Side-chain substitutions in a minibinder against a Mesorhizobium DUF5666 protein

The binder covered a stretch of beta strands and adjoining loops on its target, a DUF5666 domain-containing protein from Mesorhizobium. The strands presented several arginines along with valine, threonine and serine, while the loops contributed a phenylalanine, a proline and another valine. All structures and outcomes here came from a structure prediction model rather than measurement, so real binding may differ.

Target sequence: MAKGIKVGDEVAITATVRRRVTEDRVSVSIPSYGFPHSIVDRTSTVKKGQHVELTGDVTQINGDLVTVNLGVPVTVNMDTLKLVTSYVPPKRKAPLVGLKKTGRASVT

Starting binder sequence: SSRRERRRRLAALLVRFNDVVERFAESNGDSDADFREIESLFRQIMRRAREFPDLRGPVMQAAFQLEEVRALRRRLQ

The predicted pose of the binder on its target:
Amino acid sequence: MAKGIKVGDEVAITATVRRRVTEDRVSVSIPSYGFPHSIVDRTSTVKKGQHVELTGDVTQINGDLVTVNLGVPVTVNMDTLKLVTSYVPPKRKAPLVGLKKTGRASVT
Amino acid sequence: SSRRERRRRLAALLVRFNDVVERFAESNGDSDADFREIESLFRQIMRRAREFPDLRGPVMQAAFQLEEVRALRRRLQ
């Protein structure tokens, strides 16, 4: 059961290595994704059939379809994704002076 | 032709582009015919890409692969 994946969340999807495409890239199969995709393989150690975890931020949700930034936009079914990090909107930046180590002492 | 048919054509070009890139890499970049086909397919992709912004991801992937194909070609000649 999905835990309410939302825009800004970091998510993961498990892909399967197909074959080497160029010296530095391997082709992968991404579940529910109907287009070719390749990733940079800096180690040159991945093998055909190996599972690799791809991570990226959610940029758009349209019903059951979730778009994730995997270096390019990739749209997959929500049920193929695992939440890695839930997005928390940032508050306004505190002044650097206001973050000195005496901040808790001022509570009283 | 319908928008659905035009989209299917772009999708087919993207799949074919990847197939030829994979073949070119298997030849270690030693096929002039494959290289010319890759560049021709990319031009056809780019002529159609603007109509389908939802396919931007696959199009960007093809562009990254083309850059690496060109680099492979230069290193091996």

The 77-residue binder met this surface with its first and third helices and the loop leading into the third. Each trial was compared with the template, meaning the best design up to that point. Every substitution was in the binder, and residues of the target are labelled as such.

Trial 1 combined Phe64Leu and Glu68Arg in the third helix. Phe64 had rested on target Val72, while Glu68 had formed a salt bridge with target Arg25 and a hydrogen bond with target Thr22. Basically, the pair pushed predicted binding sharply downward. The model could no longer place the binder reliably. Turning an attractive charge pair into two facing arginines was a plausible cause, although the leucine's share could not be separated.

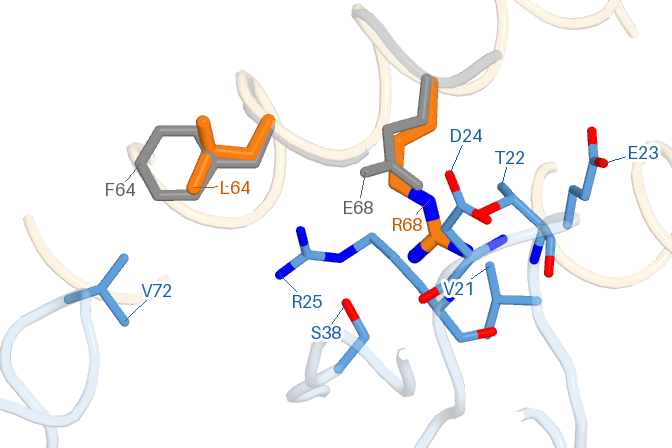
Phe64Leu and Glu68Arg overlaid on the template's pose, with old side chains in gray, new ones in orange, and target residues including Thr22, Arg25 and Val72 in blue. Here and below, any dashes link polar atoms that lie close in one sampled model; some don't hold up in repeat predictions, and the text doesn't count them.

Trial 2 made Gly57Asp and Met60Val in the same helix. Gly57 had grazed target Tyr33, Val72 and Pro73, and Met60 had lain against the latter two. For this pair, the model expected binding to fall. No dependable arrangement of the complex emerged. Aspartate may have put a charge into a tight, largely nonpolar space, and valine may have lacked methionine's reach.

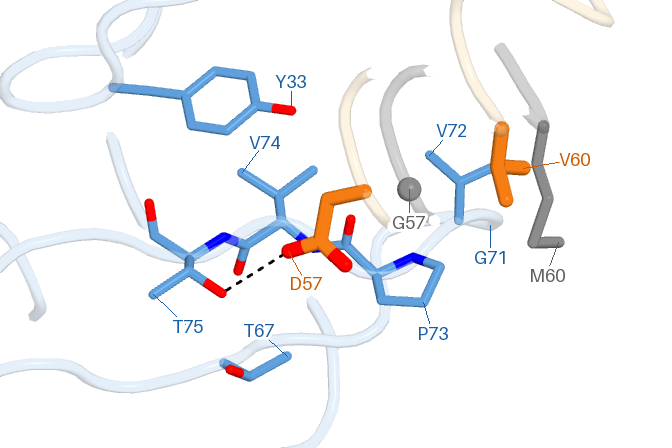
Gly57Asp and Met60Val with target Tyr33, Val72 and Pro73.

Trial 3 was Leu14Tyr, at a first-helix position in contact with target Phe35. Predicted binding of the target deteriorated after this substitution. Tyrosine still met the ring, but binder Gln61 lost its hydrogen bond to target His37, and binder Glu68 came near the similarly charged target Asp24. The larger, more polar side chain perhaps shifted how the whole binder sat.

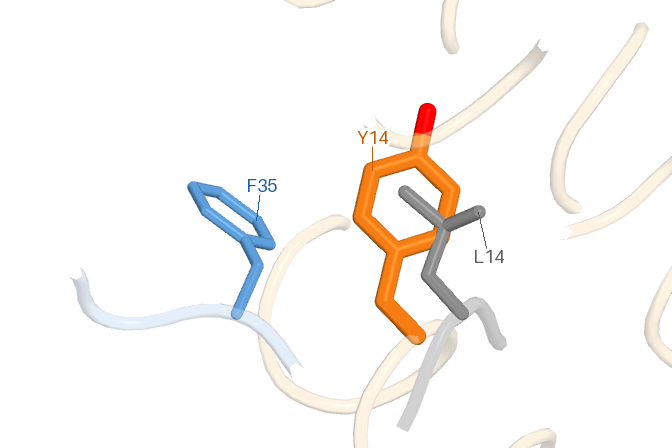
Leu14Tyr beside target Phe35.

Trial 4 paired Asn18His in the first helix with Asn28Gly in the following loop. Asn18 had leaned on target Pro36, and Asn28 had no consistent partner. Against the template, the pair likely tied on modelled binding. Histidine kept the proline contact and added hydrogen bonds to target Arg18 and Ser27, while binder Met60 lost touch with target Pro73. New hydrogen bonds often just replace those made with water, which may explain the lack of gain. Neither substitution was kept.

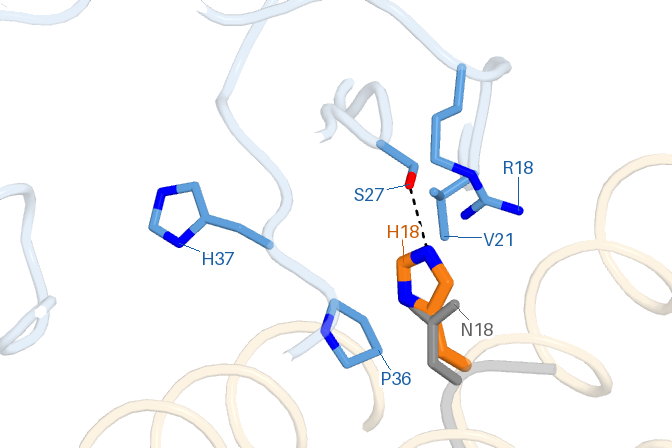
Asn18His among target Arg18, Ser27 and Pro36.

Trial 5 introduced Leu55Trp in the loop before the third helix, where leucine had nestled against target Phe35. Relative to the template, the variant was predicted to bind far worse. Its position on the target became uncertain. The space around the phenylalanine was probably too small for tryptophan's rigid double ring, however hydrophobic that ring is.

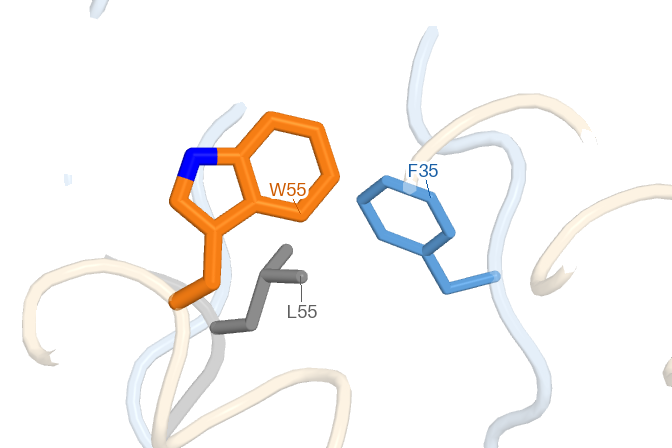
Leu55Trp next to target Phe35.

Trial 6 brought Gln61Gly and Phe64Ala into the third helix. Gln61 had hydrogen-bonded to target His37 and Ser38, and both binder residues had touched target Val72. With these introduced, what we saw in the prediction was looser binding. There was no trustworthy pose to inspect. Removing two sizeable side chains presumably cost contact surface, and glycine may also have destabilized the helix.

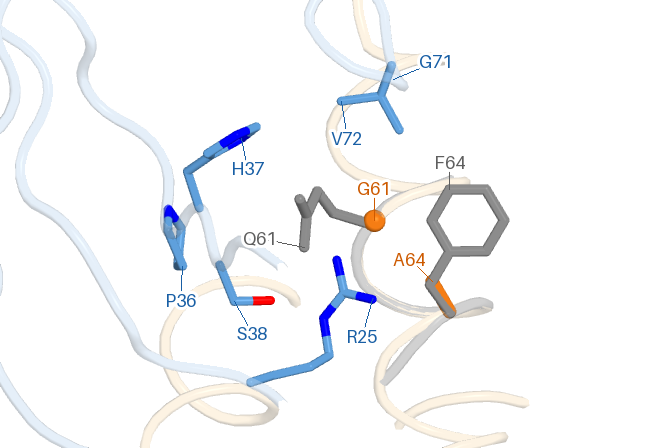
Gln61Gly and Phe64Ala overlaid on the template's pose, with target His37, Ser38 and Val72.

Trial 7 combined Gln61Ala, at the glutamine facing target His37, Ser38 and Val72, with Glu67Ala, at a third-helix position without a regular target contact. Basically, these substitutions moved computed binding downward. Ala61 still touched target Val72 but made none of the hydrogen bonds, and Ala67 stayed out of contact. That made position 61 the likelier cause, though it was not tested alone with alanine.

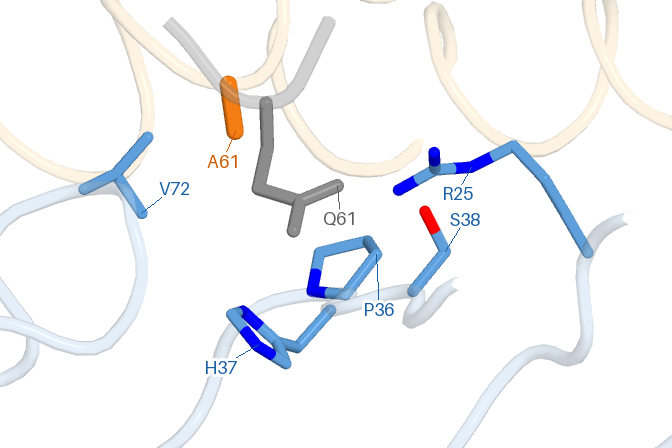
Gln61Ala facing target His37, Ser38 and Val72.

Trial 8 made Glu22Arg and Leu55Lys. In the first helix, Glu22 had formed salt bridges with target Arg18 and Arg19, hydrogen-bonded to target Ser27 and touched target Val21. Leu55 had flanked target Phe35. For this combination, the model expected binding to fall steeply. It found no convincing placement. Either change could have been responsible, since one aimed a positive charge at arginines and the other put a charge into a hydrophobic contact.

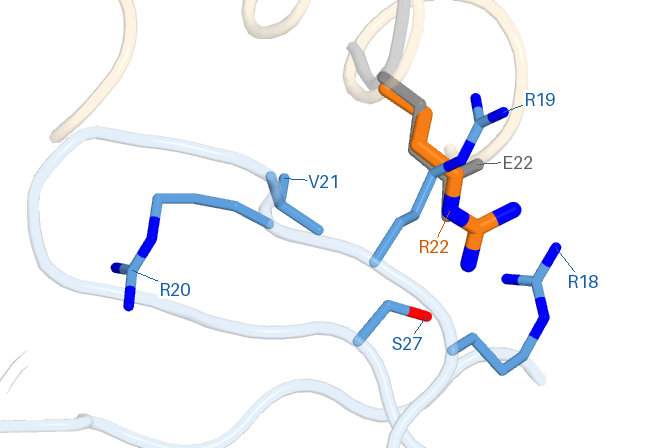
Glu22Arg overlaid on the template's pose, near target Arg18, Arg19 and Ser27.

Trial 9 was Ala25Leu, late in the first helix, where alanine's methyl group had met target Val21. Modelled binding of the target improved greatly after this substitution. Leucine lay against the same valine, and binder Gln61 exchanged a hydrogen bond to target Ser38 for one to the backbone of target Pro36. The longer side chain probably buried nonpolar surface that alanine had left exposed. This variant replaced the starting design as the template.

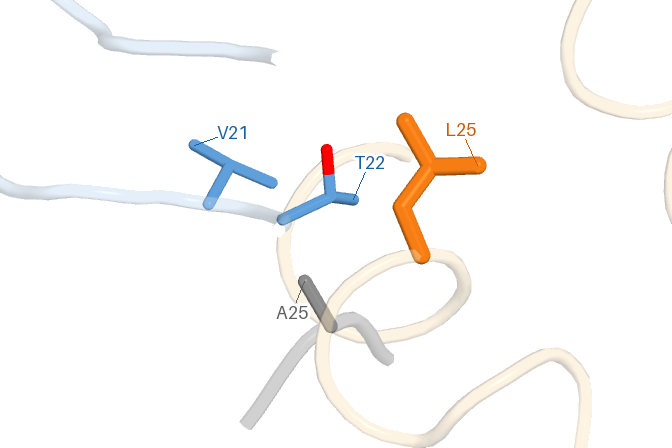
Ala25Leu with target Val21 and Thr22.

Trial 10 tested Gly57Tyr, where the third helix passed lightly over target Tyr33, Val72 and Pro73. Against the template, it lost heavily on predicted binding. The model did not settle on a bound arrangement. Together with the aspartate variant in trial 2, this suggested that the helix ran too close to the target here to accommodate a substantial side chain.

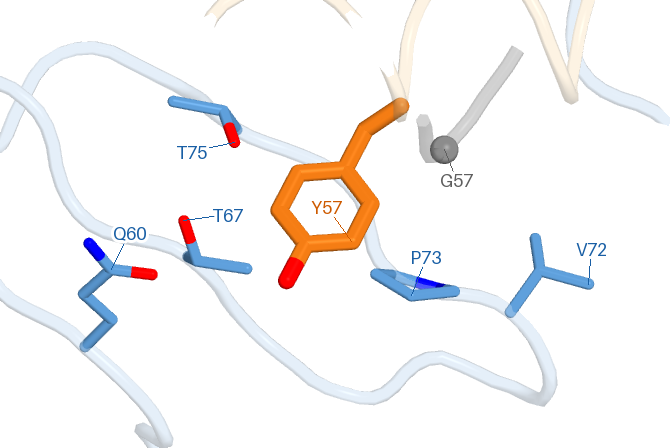
Gly57Tyr with target Thr67, Val72 and Pro73.

Trial 11 made Gln61Thr. In this template, glutamine had hydrogen-bonded to target His37 and the backbone of target Pro36 and Ser38, and had touched target Val72. Relative to the template, the variant probably bound about the same, according to the model. Threonine only brushed target Pro36 and Val72, so the contacts did not explain the tie. It also cautioned against blaming trials 6 and 7 simply on missing hydrogen bonds. Gln61 stayed.

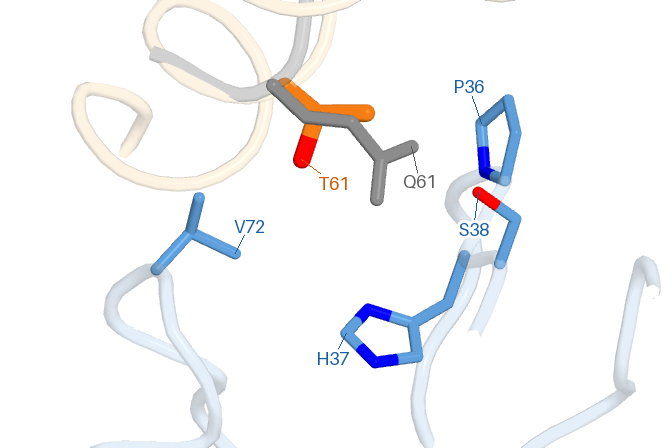
Gln61Thr near target Pro36, His37, Ser38 and Val72.

Trial 12 was Arg23Phe, at a first-helix residue that had made only glancing contact with target Arg19. When phenylalanine was introduced, the prediction showed looser binding. The ring found no lasting partner, while binder Gln61 lost its bonds to target His37 and the target backbone and gained one to target Ser38. An indirect effect on the binder's seating was possible, but the local contacts offered no clear reason.

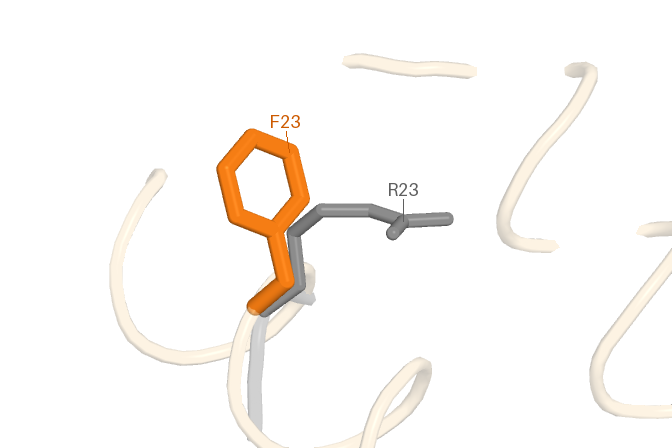
Arg23Phe, with no target residue close enough to be drawn.

Trial 13 combined Glu26Met and Phe64Met. Glu26, in the first helix, had formed a salt bridge with target Arg19, and Phe64 had covered target Val72. Basically, the pair pushed predicted binding upward. Met26 lay along target Arg19 and Val21, whereas Met64 scarcely reached target Val72. Arginine has a nonpolar stem, and covering it together with the valine may have been worth more than an exposed salt bridge. Both substitutions entered the template.

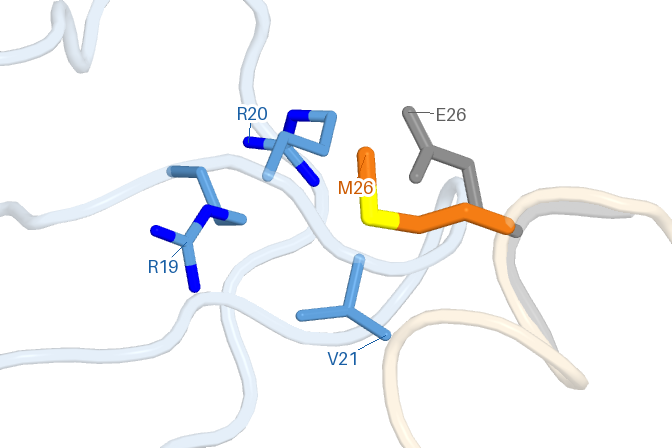
Glu26Met alongside target Arg19, Arg20 and Val21.

Trial 14 applied Met64Phe, restoring the original residue where methionine had skimmed target Val72. For this reversal, the model expected binding to hold. Phenylalanine regained fuller contact with the valine to no evident benefit. Since the two residues were about equivalent here, the gain in trial 13 could reasonably be assigned to Glu26Met. The template retained Met64.

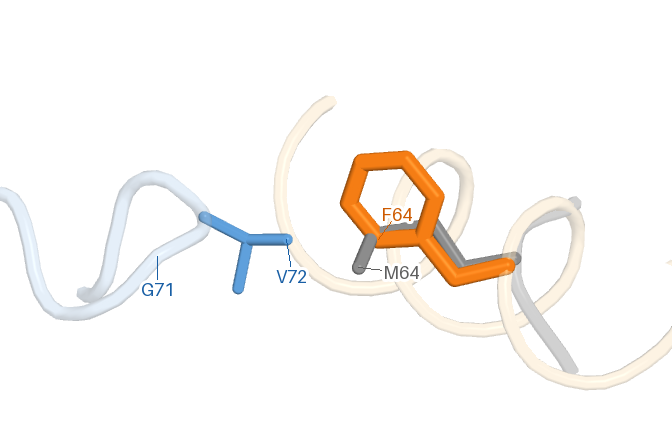
Met64Phe beside target Gly71 and Val72.

Trial 15 paired Glu22Met with Pro58Gly. Glu22 had still engaged target Arg18, Arg19, Val21 and Ser27, and Pro58, early in the third helix, had sat against target Phe35. Computed binding of the target deteriorated severely after these substitutions. The pose was too uncertain to read. Methionine could not supply the salt bridges, and glycine offered neither proline's surface nor its rigidity, so either or both may have mattered.

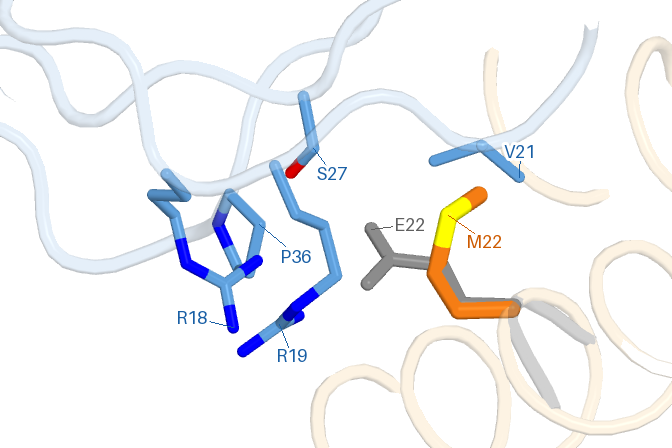
Glu22Met overlaid on the template's pose, with target Arg18, Arg19, Val21 and Ser27.

Trial 16 tested Ala11Ser, at another first-helix neighbor of target Phe35. Against the template, it likely tied on predicted binding. Serine maintained the contact, suggesting that a small side chain could carry a hydroxyl here without disturbing the ring. Ala11 was retained.

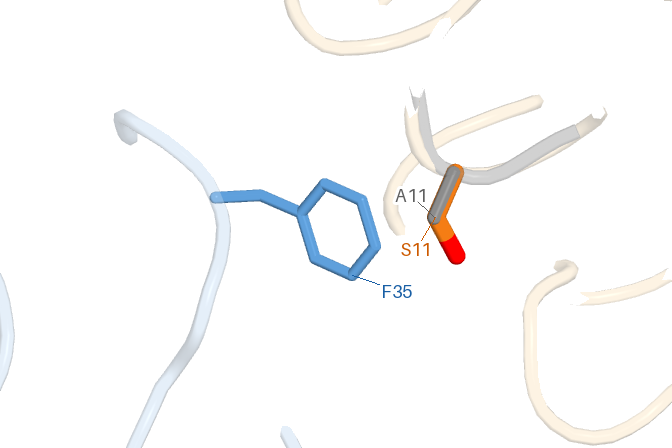
Ala11Ser next to target Phe35.

Trial 17 made Asn18Tyr and Glu68Tyr, replacing a contact with target Pro36 and a salt bridge with target Arg25, respectively. Relative to the template, the variant was expected to bind worse. Tyr18 reached both target Phe35 and Pro36, but Tyr68 merely grazed target Thr22. Losing the charge pair may have outweighed the added aromatic contact. That would agree with trial 1, although neither trial changed Glu68 alone.

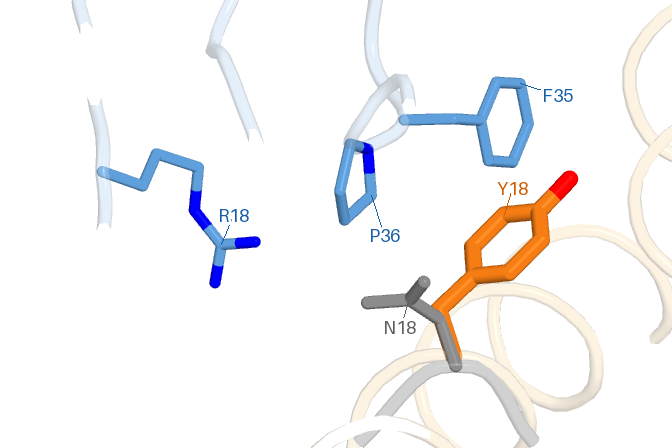
Asn18Tyr with target Arg18, Phe35 and Pro36.

Trial 18 combined Asn18His and Leu25Arg. Asn18 had adjoined target Pro36, and Leu25 by now covered target Val21 and Thr22. With both introduced, the model showed much looser binding. His18 kept the proline contact, but the binder's new arginine left target Val21 and lay against target Thr22 and Arg25, bringing like charges together. Binder Met26, Arg56 and Gln61 also lost contacts, though Met64 gained one with target Val72. Because histidine had been tolerated in trial 4, Leu25Arg was the more probable cause.

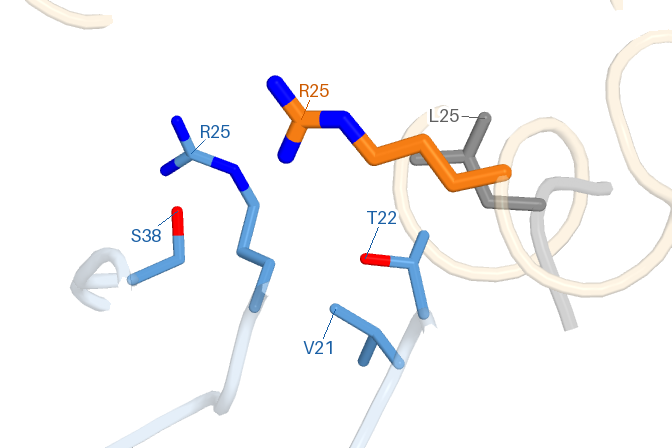
Leu25Arg among target Val21, Thr22 and Arg25.

Trial 19 was Val15Leu in the first helix. This valine had touched target Pro36 in the starting design but rested on target Phe35 in the current template. Basically, the substitution moved predicted binding upward. Leucine contacted the same ring, while binder Gln61 drew away from target Val72. Leucine's longer reach may have given a snugger fit, and it generally suits a helix better than beta-branched valine. The substitution was kept.

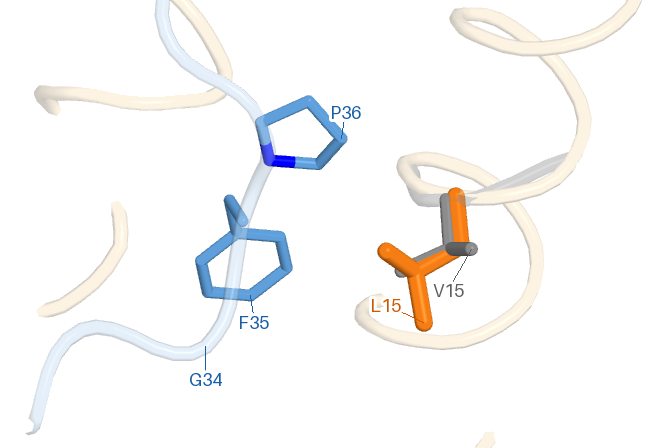
Val15Leu beside target Gly34, Phe35 and Pro36.

The best design overall carried Val15Leu, Ala25Leu, Glu26Met and Phe64Met. It was predicted to bind far better than the starting design, with a confidently modelled interface.

Final binder sequence: SSRRERRRRLAALLLRFNDVVERFLMSNGDSDADFREIESLFRQIMRRAREFPDLRGPVMQAAMQLEEVRALRRRLQ

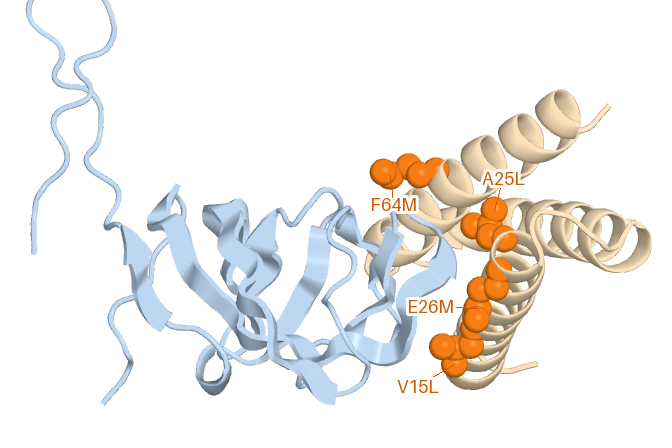
The whole final complex, with the target in pale blue, the binder in pale orange and the side chains that differ from the start as orange spheres.

For this target, the predictions favored well-fitted nonpolar side chains at two patches. Target Phe35 was surrounded by binder Ala11, Leu14, Leu15, Leu55 and Pro58. Leucine was preferred to valine at 15 and serine was tolerated at 11, whereas tyrosine at 14 and especially tryptophan at 55 were disfavored. Around target Val21, the preference was for leucine at binder position 25 and methionine at 26.

The favored designs also kept binder Glu22 opposite target Arg18 and Arg19, and binder Glu68 opposite target Arg25, though the evidence for both came from paired substitutions. Near target Val72 and Pro73 they kept glycine at binder position 57 and methionine at 60, with room for glutamine or threonine at 61 and phenylalanine or methionine at 64. The predictions argued against positive charges facing the target's arginines, bulk at position 57, and stripping positions 61 and 64 down to minimal side chains together.